# Editing a minibinder against 7-cyano-7-deazaguanine synthase

The target is 7-cyano-7-deazaguanine synthase from Actinomycetes.

Target sequence: MTTENRAVALLSGGPDSVVAAALARESGYRIYGLYINYGQRTGKRDFRQAERTAQWLGVEELRVAYCPFLGKVGGSPLTDLSLRLGDDNRSSEYVPFRNTVFCSLAVAWAEILGAQKVVIGSIGGPWITPDNKPSYFAALNALIQEGSRSEIQAWAPLGAMSKAEVVSVGTRLGVPFGLTWSCQNDEEEPCGECNNCRDRAVGFAGNNLADPLLARTPR

Starting minibinder: MLKKEEYDKMFEKKKFTKKKAENFYIQLGRIFLRRGDRKKVEEVLEIVKDSKNVKKQYEELKKEFNS

Every structure and outcome below is computed, not measured, so laboratory results could differ.

## Step 1: R35->F, K40->N, E64->Q

The first reference was the starting design. Replacing R35 and K40 with F and N, and E64 with Q, was predicted to be strongly deleterious. In the reference, binder R35 on helix 2 formed a salt bridge with target E187, hydrogen-bonded to the backbone of P190 and packed against C191. K40 on helix 3 paired with target E193, and E64 on helix 4 with target R216. The model could not place the edited side chains with confidence. All three edits removed a charge that had an opposite partner, which probably explains the loss, though their shares can't be separated. The reference stayed the same.

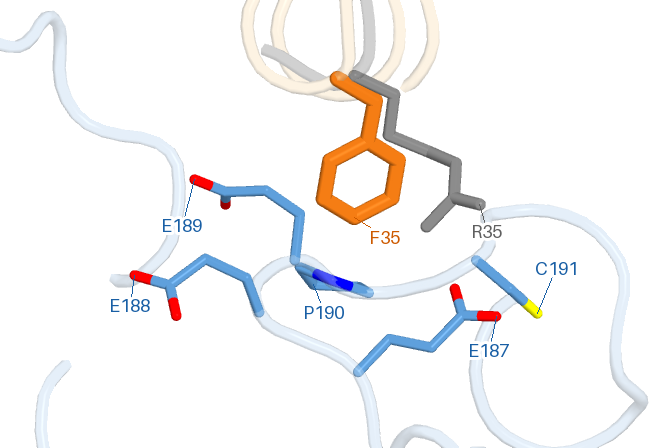
Close-up of R35->F laid onto the earlier design's pose, with the old side chain gray, the new one orange and target residues E187, E189, P190 and C191 among those in blue. Only one of the repeated predictions is pictured each time, with dashes for its possible hydrogen bonds; the text counts only contacts that most of the models share.

## Step 2: M10->F

Changing M10 to F was expected to reduce affinity greatly. M10 sits on helix 1, where its flexible side chain lay against target R198 and V202. With F there, the predicted pose was no longer reliable, so no new contacts can be read from it. Both residues are hydrophobic; the likelier problem is the bulk and stiffness of the aromatic ring. The starting design remained the reference.

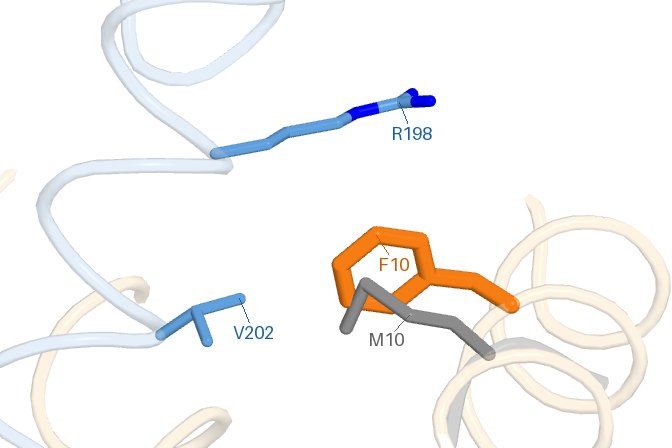
Close-up of M10->F beside target R198 and V202.

## Step 3: K20->E, Q27->N, F32->Y

This trio on helix 2 was expected to hurt badly. In the reference, K20 packed on target A205 and G206, Q27 hydrogen-bonded to the backbone of L209, and F32 packed on G192 and E193. None of the replacements had a trustworthy placement. K20->E reversed a charge, Q27->N shortened a side chain, and F32->Y added a polar hydroxyl. Any of these could have contributed, and this step alone can't say which did. The reference was kept.

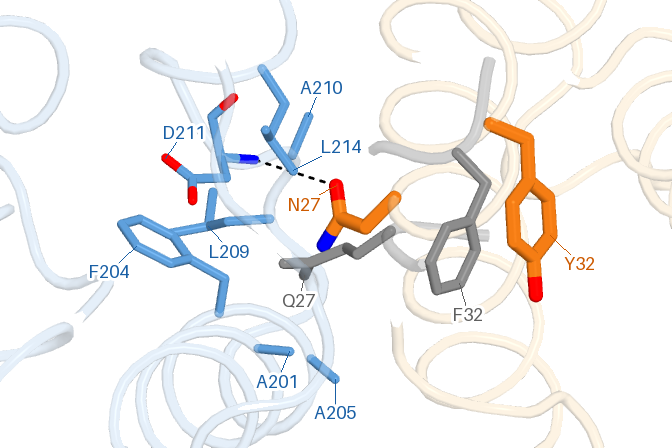
Close-up of Q27->N and F32->Y, with target A201, A205, L209 and L214 among the residues drawn.

## Step 4: Q27->N

On its own, Q27->N was predicted to be strongly deleterious. Q27 had used its side chain to hydrogen-bond to the backbone of target L209. N carries the same amide group on a side chain one carbon shorter, so a plausible reason is that it could not reach as well from this backbone position. The pose was too uncertain to confirm that. The design went forward without the edit.

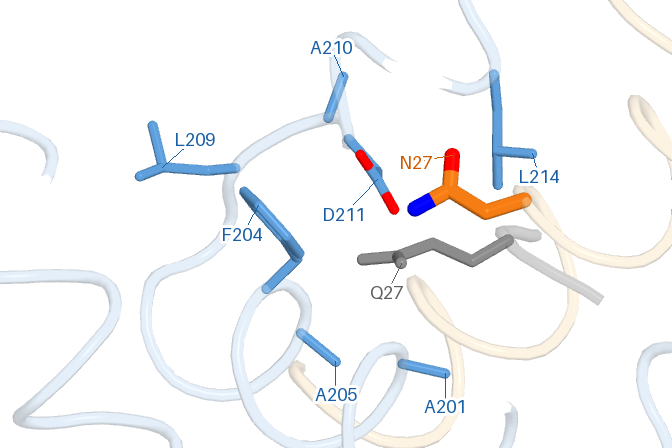
Close-up of Q27->N laid onto the earlier design's pose, near target A201, A205, L209 and D211.

## Step 5: F32->Y

F32->Y, also tested alone, was expected to reduce affinity by a large margin. F32 lies on helix 2, and its ring packed against target G192 and E193. Y keeps the ring but adds a hydroxyl, which may have been poorly accommodated in this design. With no dependable pose for the variant, that remains a guess. The starting design was still the reference.

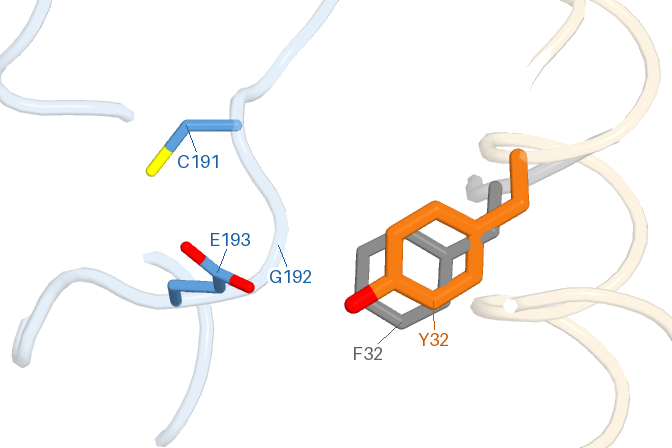
Close-up of F32->Y laid onto the earlier design's pose, beside target C191, G192 and E193.

## Step 6: K14->Y

Replacing K14 with Y was expected to enhance affinity. This helix 1 residue packed on target V202 both before and after the edit, so the listed contacts do not explain the gain. One possibility is that an aromatic ring offers V202 a more hydrophobic surface than a charged lysine chain does. The edit was carried forward, and the design with Y14 became the new reference.

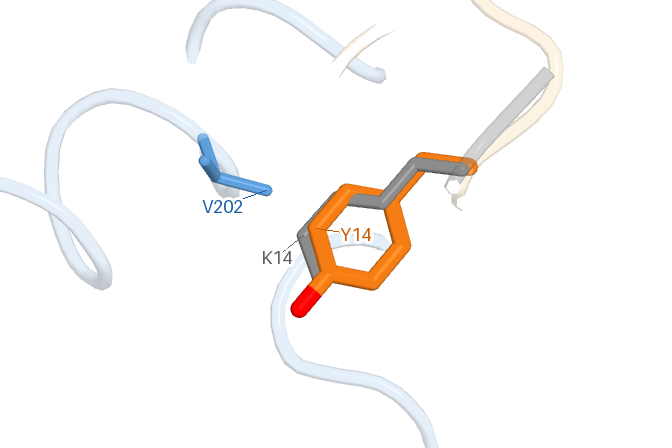
Close-up of K14->Y against target V202.

## Step 7: Q27->N

The same Q27->N edit, now made beside Y14, was again expected to hurt, this time by a plain rather than a large margin. In this reference, Q27 packed on target A201 and hydrogen-bonded to its backbone. N27 hydrogen-bonded instead to the backbone of target D211, and binder R34 gained a hydrogen bond to the backbone of L213. Losing the packing on A201 may have outweighed those polar gains, as the shorter side chain covers less surface. The reference did not change.

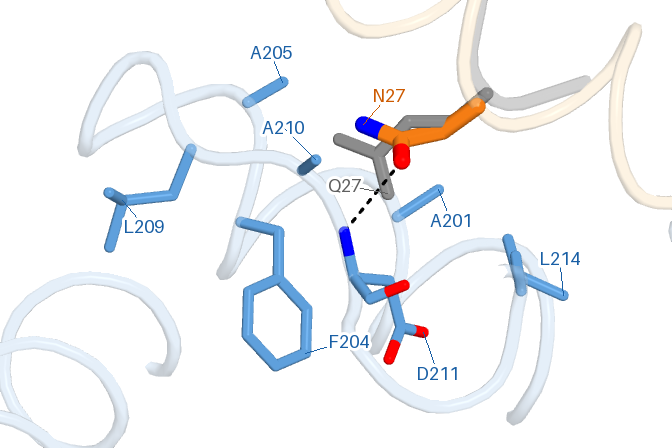
Close-up of Q27->N, with target A201, A205, L209 and D211 among the residues drawn.

## Step 8: R30->E

R30->E was predicted to be strongly deleterious. R30, on helix 2, made only light contact with target L214, so little direct packing was at stake. The edit did reverse its charge, however, on a helix whose neighboring arginines, R34 and R35, face target E189 and E187. A negative charge is likely to be unwelcome near that acidic stretch. The variant's pose was not reliable enough to test this idea, and R30 was retained.

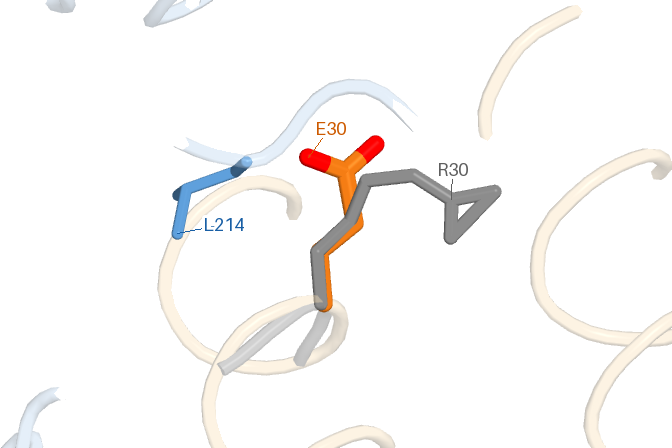
Close-up of R30->E laid onto the earlier design's pose, near target L214.

## Step 9: Y7->F, F16->M, K19->L

Together, these three edits were expected to reduce affinity greatly. F16, in a loop, had packed on target V202, A205 and G206; M16 only grazed A205. K19 had packed on N208, while L19 touched it lightly. Y7 had brushed R198, and F7 lost even that. Elsewhere, M10 and K20 lost packing, and R34 came close to the like-charged R216 while gaining a backbone hydrogen bond to L214. The broad loss of packing is a reasonable explanation, but no single edit can be blamed. The reference held.

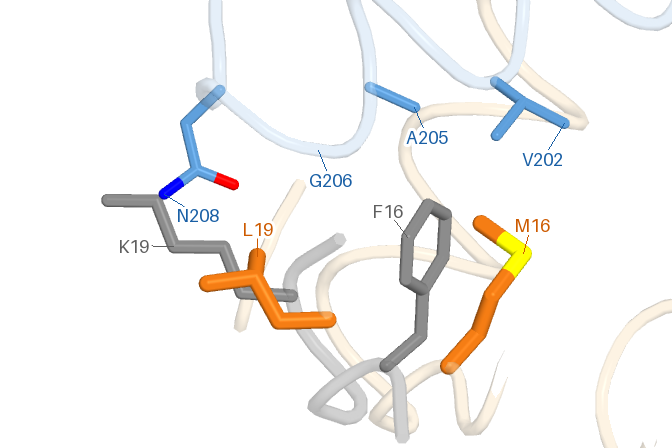
Close-up of F16->M and K19->L, with target V202, A205, G206 and N208.

## Step 10: Q27->R, R34->E, K40->R

This combination was predicted to be strongly deleterious. Q27 had packed on target A201 and hydrogen-bonded to its backbone. R34 had a salt bridge with E189, packing on E189 and L214, and a hydrogen bond to the backbone of A215. K40 had a salt bridge with E193. The new side chains could not be placed confidently. R34->E put a negative charge where the binder had faced a negative target residue, a likely source of repulsion, but the other edits may have mattered too. None was kept.

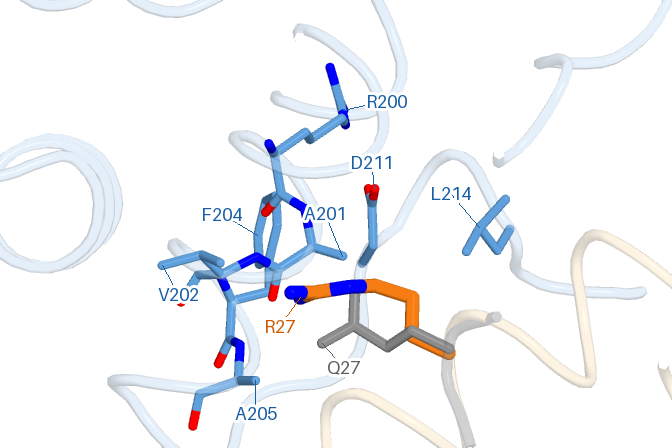
Close-up of Q27->R laid onto the earlier design's pose, with target R200, A201, A205 and D211 among the residues drawn.

## Step 11: K20->Q

K20->Q was expected to help. On helix 2, Q20 kept the packing that K20 had made on target A205 and G206, and its side chain added a hydrogen bond to the backbone of G206. A neutral amide probably suits this spot because it can satisfy a polar backbone group while still lying against small residues. The edit was accepted, so the reference now carried Y14 and Q20.

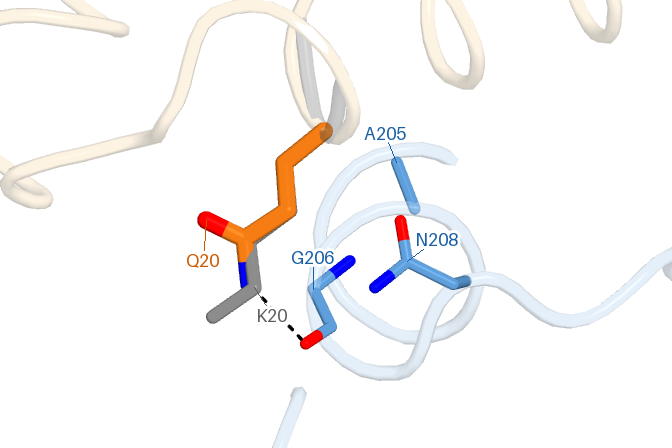
Close-up of K20->Q beside target A205, G206 and N208.

## Step 12: K15->G, N23->V, F32->Y

This set was expected to hurt badly. K15, in a loop, had no steady target contact before or after. N23 had packed on target A205 and hydrogen-bonded to N208; V23 packed on both. F32 had packed on G192 and E193, whereas Y32 made only light contacts there and with C191. The weaker packing at position 32 may have contributed. Glycine's added flexibility at position 15 is another candidate, and the step does not separate them. The reference was unchanged.

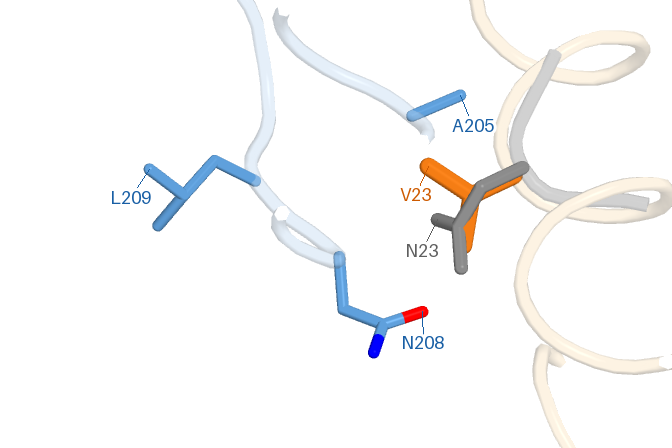
Close-up of N23->V near target A205, N208 and L209.

## Step 13: N23->V, F32->Y, Q57->E

With Q57->E in place of the loop edit, the combination was predicted to be neutral. V23 kept the packing on target A205 but lost the hydrogen bond to N208. Y32 exchanged its packing on G192 and E193 for a hydrogen bond to E193, and R34 gained packing on P218. Q57, on helix 4, had no steady contact in either form. These gains and losses may roughly have cancelled. With no predicted advantage, the edits were not carried forward.

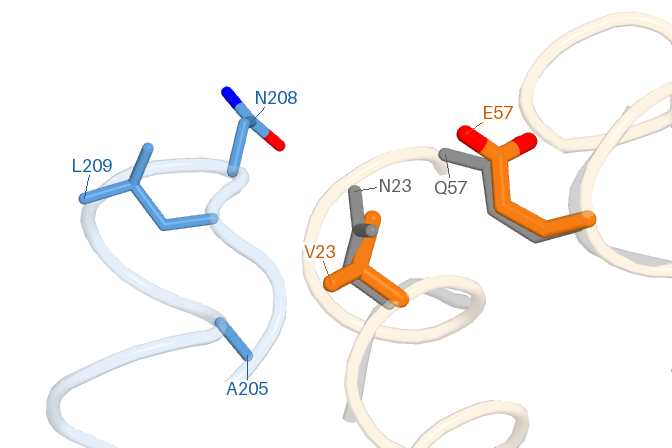
Close-up of N23->V and Q57->E, with target A205, N208 and L209.

## Step 14: F16->L, Q27->N, V48->A

These edits were expected to reduce affinity. F16 had packed on target V202, A205 and G206, but the smaller, non-aromatic L16 only skimmed G206. Position 27 made loose contacts with much the same residues as either Q or N, and V48, on helix 3, touched nothing steadily before or after its change. Y7 gained packing on R198, and K13 on P126. The lost packing at position 16 is the clearest contact change, though the edits were not tested separately. The reference stood.

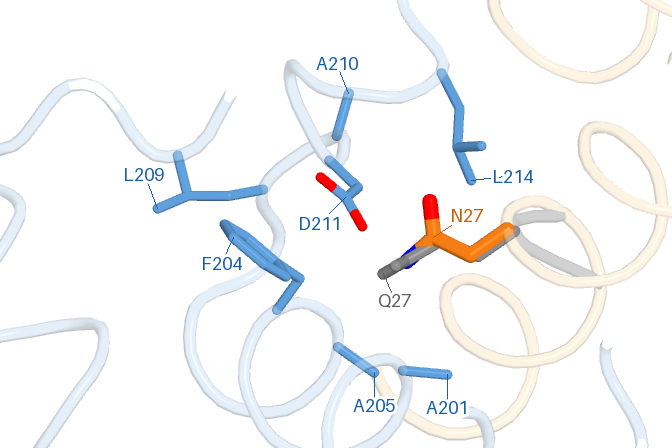
Close-up of Q27->N, with target A201, F204, L209 and D211 among the residues drawn.

## Step 15: R34->Q

Changing R34 to Q was predicted to be strongly deleterious. R34 had packed on target E189 and L214 and formed a salt bridge with E189. Q34 still packed on E189 and gained a hydrogen bond to the backbone of L214, but a neutral side chain cannot form the salt bridge. Losing that charge pairing is the likely reason for the drop. R34 stayed.

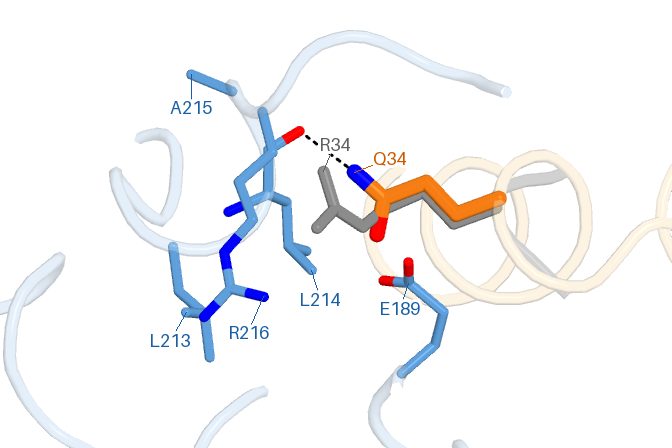
Close-up of R34->Q, with target E189, L214, A215 and R216 among the residues drawn.

## Step 16: Y14->K, N23->V, Q27->N

This trio was expected to enhance affinity. K14, restored on helix 1, packed on target V202 just as Y14 had. V23 packed on A205 and N208, giving up the N23 hydrogen bond to N208. N27 hydrogen-bonded to the backbone of L209, where Q27 had made only loose contacts, and F24 gained packing on A205. The extra packing and the new hydrogen bond may both have helped, but the edits cannot be credited individually. All three were carried forward.

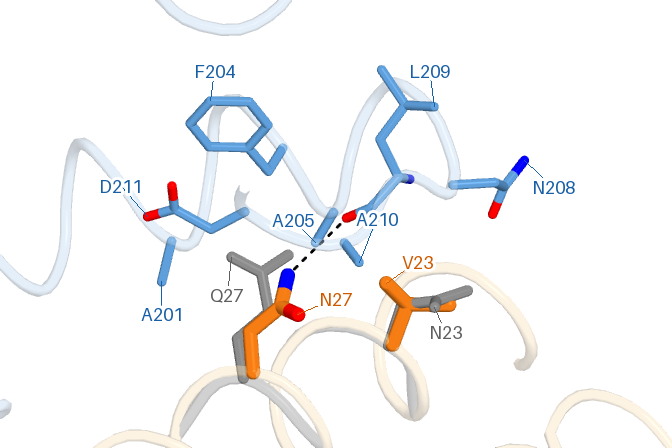
Close-up of Q27->N and N23->V, with target A201, A205, N208 and L209 among the residues drawn.

## The overall best design

The design from step 16 finished as the overall best, with a large predicted improvement over the start. It differs from the starting design by K20->Q, N23->V and Q27->N.

Final design: MLKKEEYDKMFEKKKFTKKQAEVFYINLGRIFLRRGDRKKVEEVLEIVKDSKNVKKQYEELKKEFNS

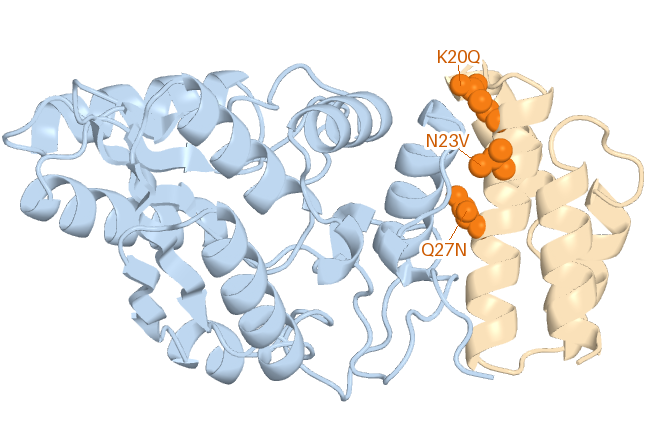
The whole final complex, with the target in pale blue, the binder in pale orange and the side chains that differ from the start as orange spheres.

## What this target wants from a binder

The predictions favor a binder that matches two different surfaces. Around target E187, E189 and E193, they favor positive charge: R35, R34 and K40 each form a salt bridge there. The evidence is firmest for R34, where Q alone was strongly unfavorable; R35 and K40 were changed only in groups. R30->E also argues against adding negative charge on this side of helix 2.

Around target A201, V202, A205 and G206, the predictions favor close hydrophobic packing. M10 outperformed F, and F16 looks valuable, though M and L were tried there only alongside other edits. Position 14 accepted both K and Y. At position 20, neutral Q was favored over K, combining packing with a backbone hydrogen bond.

Some positions depend on their surroundings. Q27->N was unfavorable alone, yet belonged to the favored final combination with V23 and K14. V23 appeared in unfavorable, neutral and favorable sets. F32 is the safer choice near G192 and E193, since Y was strongly unfavorable alone, though neutral in one combination. An edit that fails in one design may therefore merit another trial once its neighbors have changed.